# Fitting a minibinder to a DUF3303 domain-containing protein

This site on a DUF3303 domain-containing protein poses a mixed chemical problem. A strand offers backbone hydrogen bonds, while the neighboring helices set hydrophobic side chains among acidic ones. A binder has to cover the greasy surface while compensating polar groups for the water they lose.

Target sequence: MRYGIYGSHTPETCPIYILRYAQVFADILEHDPQELADAYGIHRIEARYHSALEHTFLWVVDADDPQLIEAFAVESGLASFNTLRIVPVHTFAETVERLKKTHDLGADR

Starting minibinder, 67 residues: GPYTRTVEPGRNRLEPDEPVDPAGVRLLHESKDRLAYQYRDPDGRIYYFLAPPDFDPNSSDFRLVLR

A model of the two together, with the target as the first chain:
Amino acid sequence: MRYGIYGSHTPETCPIYILRYAQVFADILEHDPQELADAYGIHRIEARYHSALEHTFLWVVDADDPQLIEAFAVESGLASFNTLRIVPVHTFAETVERLKKTHDLGADR
Amino acid sequence: GPYTRTVEPGRNRLEPDEPVDPAGVRLLHESKDRLAYQYRDPDGRIYYFLAPPDFDPNSSDFRLVLR
């Protein structure tokens, strides 16, 4: 199942200003998080986007259990200075398909 | 309905400097070569760790010190 990991921090915890937090992100990049992700039942890290202006990030993962995604986020360091929301997400195509079935719109195929 | 989980900052890989009581240990996931555990200490703090497949949190031979 696809999940979004929506992370945010404050200006006071921003890695631009705090070396320790910049090192957390650098270490994640250098060590390829997929081995740790596999240990926590995360099948794939599909996307990783960060917004410096908003102090937010979005990772998209394929996993079965959001509690394991939480464990991964703690052990990788993502949760060390960010508040995370772990939310089921769908592609736009998947969303439209569900809406068509719900409303019986052109889904007769 | 969507399942949402919120994680607050500071729930990281901090290692407690005290023995782990097996009663607080819960298996979360079994991968190819690792067991993923959660530990809840007496104060309610949550830690996560990986262990080899032969790890037994109920063994009388040890109290795990998380590092």

All structures and outcomes here come from computation, not experiment. Each candidate is compared with its parent, the best design so far.

## Candidate 1: Q38E

Where Q38E is made, the binder's predicted affinity climbs. On the binder's third strand, Q38 only grazes target Q67, whereas glutamate forms a hydrogen bond with it. A carboxylate is a strong acceptor for an amide NH, which plausibly explains the gain. Binder R11 also settles against target V74. This candidate becomes the parent.

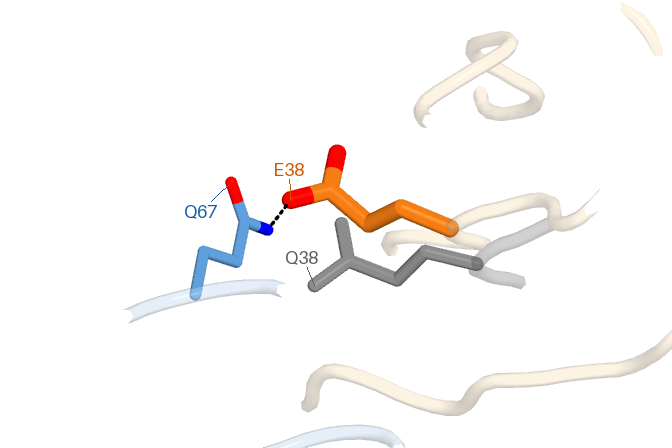
Q38E beside target Q67, with the old side chain gray, the new one orange and the target residue blue. Dashes in these pictures mark polar contacts in a single prediction; a bond that most other predictions lack is treated as absent in the text.

## Candidate 2: T4S

In the model, T4S renders the binder no more or less sticky toward the target. The loop threonine rests on target V87; serine, a methyl group smaller, only brushes I86, V87 and P88. Binder P2 gains packing against target M1 and P88, perhaps compensating. The parent keeps T4.

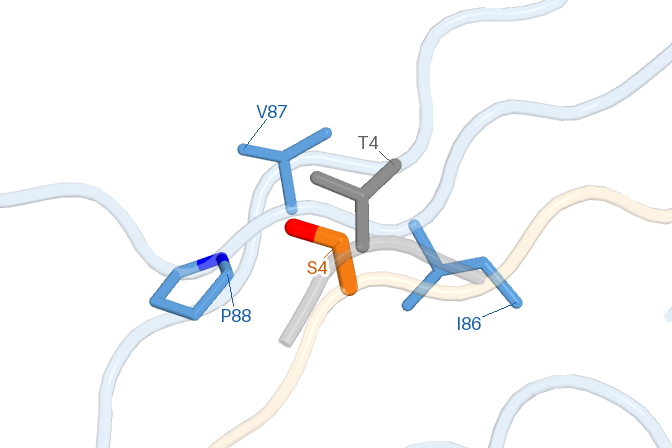
T4S with target I86, V87 and P88.

## Candidate 3: R5N

If you make R5N, predicted binding goes down. On the binder's first strand, arginine lies against target P66, Q67 and E70 and forms a salt bridge with E70. Asparagine keeps the backbone hydrogen bond to target I86 and packs there, but gives up those other contacts. Reach and positive charge seem useful here, and R5 stays.

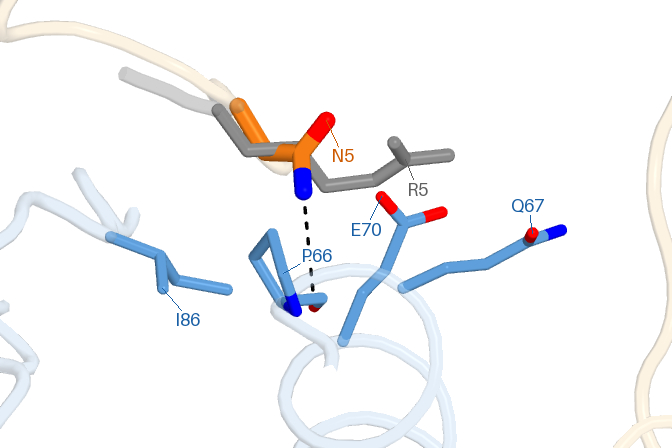
R5N with target P66, Q67, E70 and I86.

## Candidate 4: A36L

The change is A36L, and the modelled hold on the target is tighter. Alanine on the third strand touches target Y40, while leucine reaches both Y40 and A71. Fuller hydrophobic packing is a likely reason, though other contacts shift too. Binder R11 gains backbone hydrogen bonds to target A79 and S80, while binder R26 loses its bond to target Q67 and binder H29 leaves target Y40 and G41. A36L is carried forward.

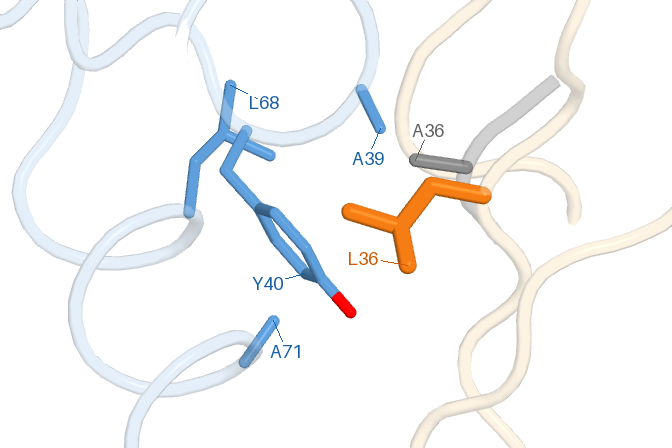
A36L with target A39, Y40, L68 and A71.

## Candidate 5: V7Y

For the V7Y variant, binding is predicted to deteriorate sharply. Valine on the first strand packs against target E70 and L84 and pairs with the L84 backbone. Tyrosine instead contacts target E70, V74 and A79, and that pairing disappears, as do the backbone bonds from binder G10 and R11 to target A79. The ring probably pries the backbones apart. V7 stays.

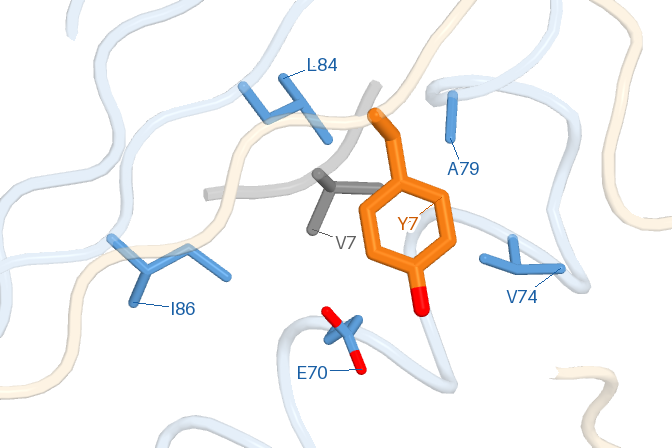
V7Y with target E70, V74, A79, L84 and I86.

## Candidate 6: T6V

Where T6V is made, computed affinity is preserved. This first-strand threonine skims target T83, L84 and R85. Valine, similar in shape but nonpolar, leans on R85, while binder R34 loses contact with target A39. The exchange brings no clear benefit, so the parent is unchanged.

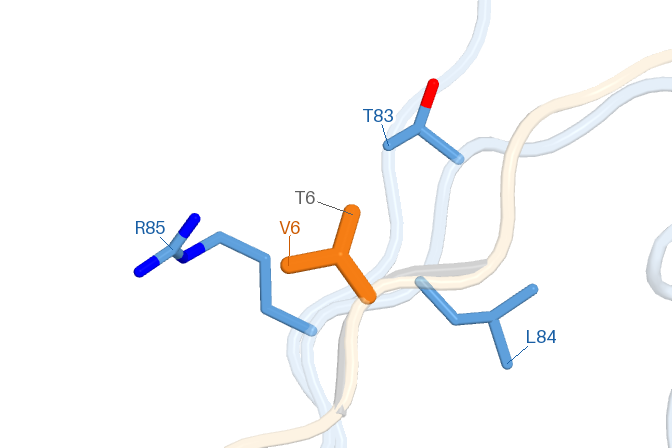
T6V with target T83, L84 and R85.

## Candidate 7: Y48F

Y48F renders the binder far less sticky in the prediction. On the fourth strand, tyrosine covers target E70, A71 and V74 and hydrogen-bonds to E70. Phenylalanine lacks only the hydroxyl, suggesting that this bond matters. However, the mutant cannot be placed reliably on the target, so its contacts are unknown and the explanation is tentative. Y48 stays.

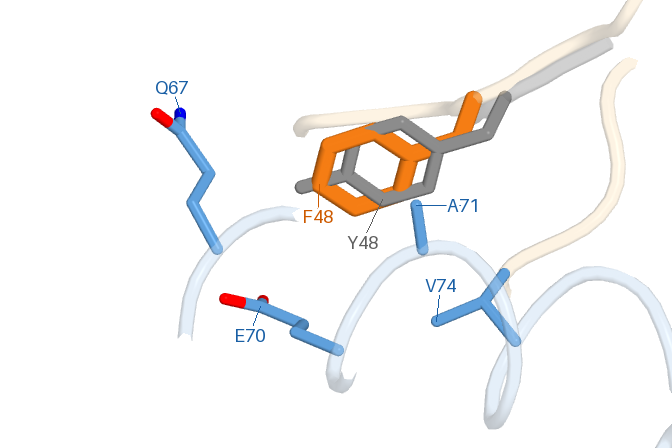
Y48F with target Q67, E70, A71 and V74.

## Candidate 8: N12K and L66P

If you make N12K and L66P together, predicted binding goes up greatly. Both sit in binder loops. N12 grazes target V74 and S80, lysine grazes only V74, and position 66 has no lasting target contact before or after. Elsewhere, binder T4 gains packing on target V87, while binder R11 loses its backbone bond to target S80 and binder R34 leaves target A39.

These contacts do not explain the gain. Lysine might suit the acidic surroundings, or proline might stiffen the tail, but neither can be credited alone. Both enter the parent.

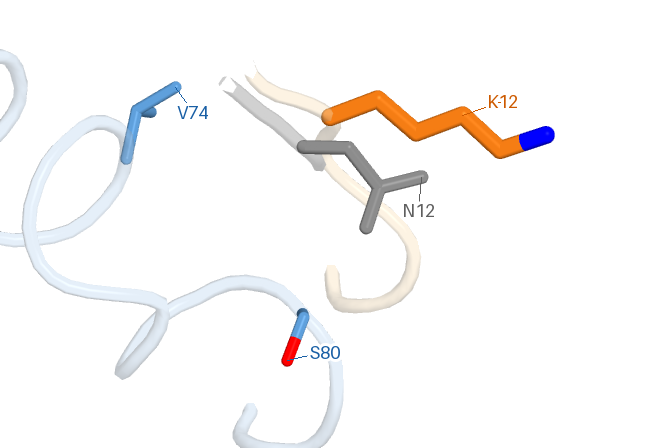
N12K with target V74 and S80.

## Candidate 9: R34L

The change is R34L, and the computed hold is much looser. The loop arginine forms a salt bridge with target E35, which leucine trades for packing on target A39. The binder's N-terminus also shifts: P2 leaves target M1 and P88, and Y3 loses its hydrogen bond to target D65. A small hydrophobic contact apparently cannot repay these losses. R34 stays.

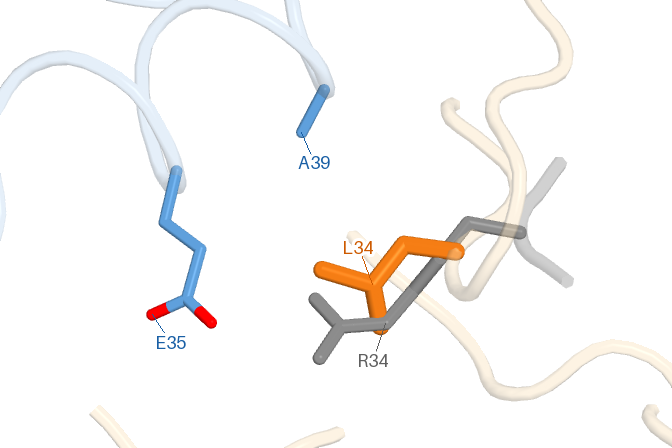
R34L with target E35 and A39.

## Candidate 10: H29F

For the H29F variant, binding is expected to persist about unchanged. Histidine on the second strand hydrogen-bonds to the backbone of target D38 and touches A39 and L68. Phenylalanine loses that bond but spreads over target A39, Y40, G41 and L68. Broader packing may balance the lost polar contact. The parent keeps H29.

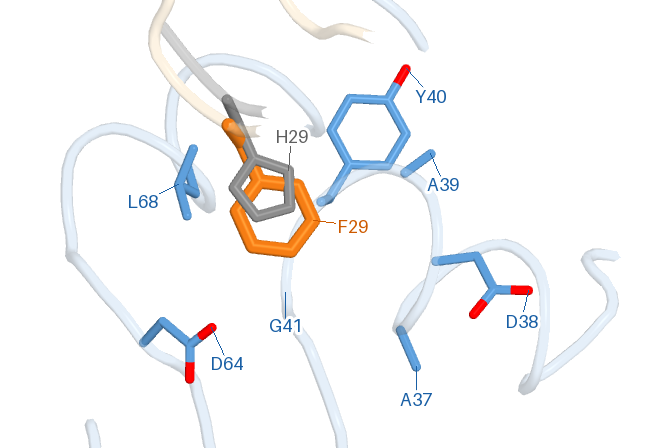
H29F with target residues including D38, A39, Y40, G41 and L68.

## Candidate 11: R11W and S31L

Where R11W and S31L are made, predicted affinity falls steeply. Both are loop mutations. Tryptophan keeps arginine's contacts with target V74 and A79 but loses the salt bridge to E70. Leucine exchanges serine's hydrogen bond to the target D38 backbone for packing on Y40 and L68. The bridge from binder R34 to target E35 also goes. Lost polar pairing probably hurts, though the blame cannot be divided between the mutations. Neither is kept.

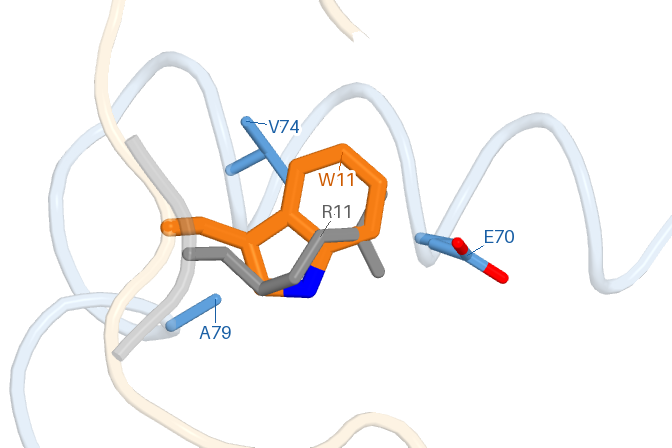
R11W with target E70, V74 and A79.

## Candidate 12: P9M and R13F

Together, P9M and R13F render the modelled binder much less sticky. In the loop after the first strand, methionine retains proline's packing on target F81, N82 and T83 and adds a backbone hydrogen bond to T83. Phenylalanine still touches target E75 but loses arginine's hydrogen bond to its backbone. That loss, or a floppier loop without proline, could be responsible. Both mutations are dropped.

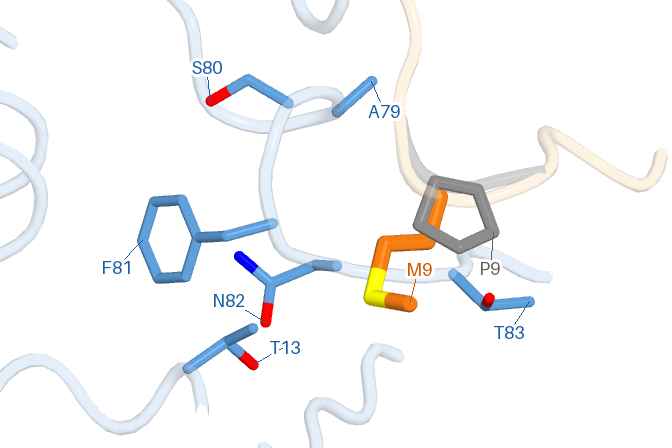
P9M with target residues including F81, N82 and T83.

## Candidate 13: Y48W and R67K

If you make Y48W and R67K, computed binding goes down a long way. Tryptophan still covers target E70, A71 and V74 but lacks tyrosine's hydrogen bond to E70. At the binder's C-terminus, lysine preserves the salt bridge to target E75. Binder Y3 and T4 also lose contacts. The earlier Y48F result points toward the missing hydroxyl, although this pair does not isolate it. The parent stands.

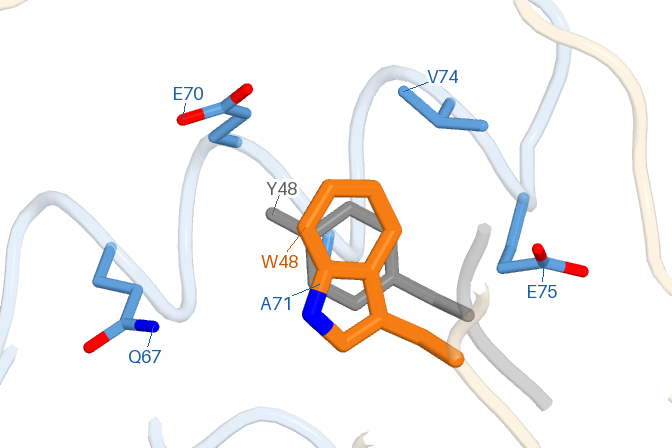
Y48W with target Q67, E70, A71, V74 and E75.

## Candidate 14: F49L

The change is F49L, and the predicted hold is looser. This fourth-strand phenylalanine only brushes target E75; leucine makes no stable target contact, and binder Y48 gains packing on E75. The contacts leave the decline unexplained, though the ring may support the binder's own fold. F49 stays.

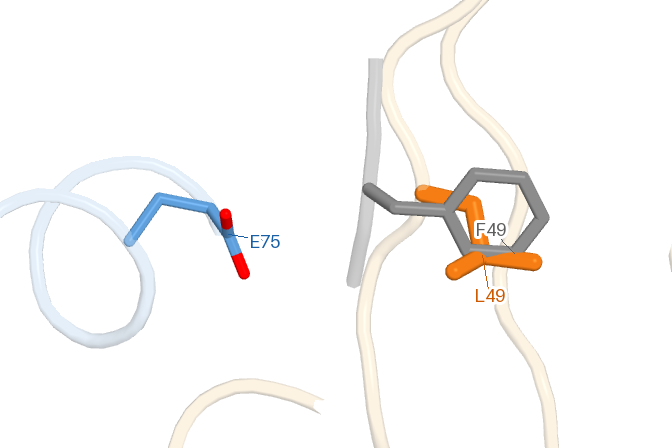
F49L with target E75.

## Candidate 15: R26H

For the R26H variant, modelled binding remains about the same. In this parent, the second-strand arginine scarcely reaches target Q67, and histidine has no persistent target contact. There is apparently little to lose here. The mutation is not adopted.

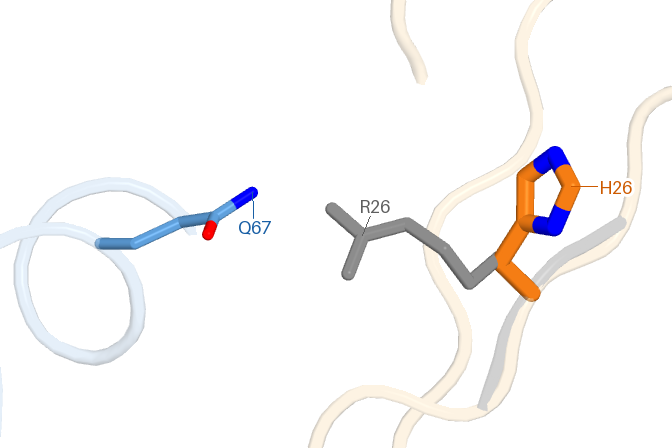
R26H with target Q67.

## Candidate 16: E8Y

Where E8Y is made, predicted affinity holds level. Glutamate and tyrosine alike only skim target A79, N82 and T83 from this loop position, which may explain the tolerance. Binder Y48 gains a hydrogen bond to target Q67 without evident benefit. The parent keeps E8.

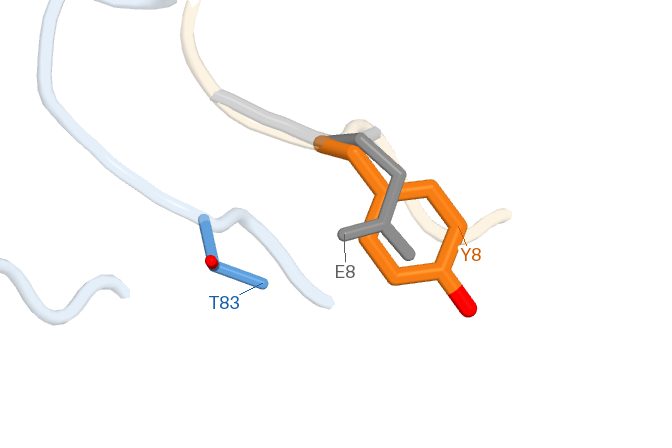
E8Y with target T83.

## The resulting design

The best design is candidate 8, which carries Q38E, A36L, N12K and L66P. It is predicted to bind far better than the starting design, and its interface is modelled with confidence.

Final sequence: GPYTRTVEPGRKRLEPDEPVDPAGVRLLHESKDRLLYEYRDPDGRIYYFLAPPDFDPNSSDFRLVPR

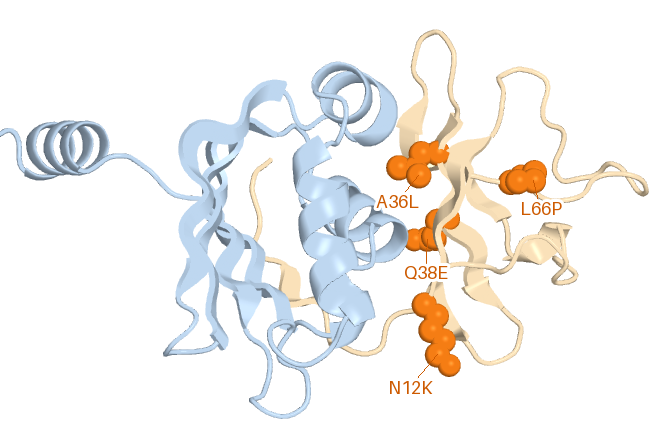
The final complex, with the target pale blue, the binder pale orange and the side chains that differ from the start as orange spheres.

## What this target wants

The predictions favor a binder strand that pairs with the backbone of target L84 and I86, with a long, positive side chain at binder position 5 and a compact one at 7. Against the target's helices, they favor leucine at binder position 36 to span Y40 and A71, glutamate at 38 to bond with Q67, and tyrosine at 48 to offer E70 a hydroxyl.

Around this core, the favored design meets acids with bases: binder R5 and R11 pair with target E70, binder R34 with target E35, and binder R67 with target E75. Single mutations support R5 and R34. The case for binder P9, R11, K12, R13, S31 and P66 rests on paired changes.

The predictions argue against a bulky ring at binder position 7, removing the hydroxyl at 48, shrinking F49, and trading salt bridges for hydrophobic contacts. The substitutions tried at binder positions 4, 6, 8, 26 and 29 make little predicted difference.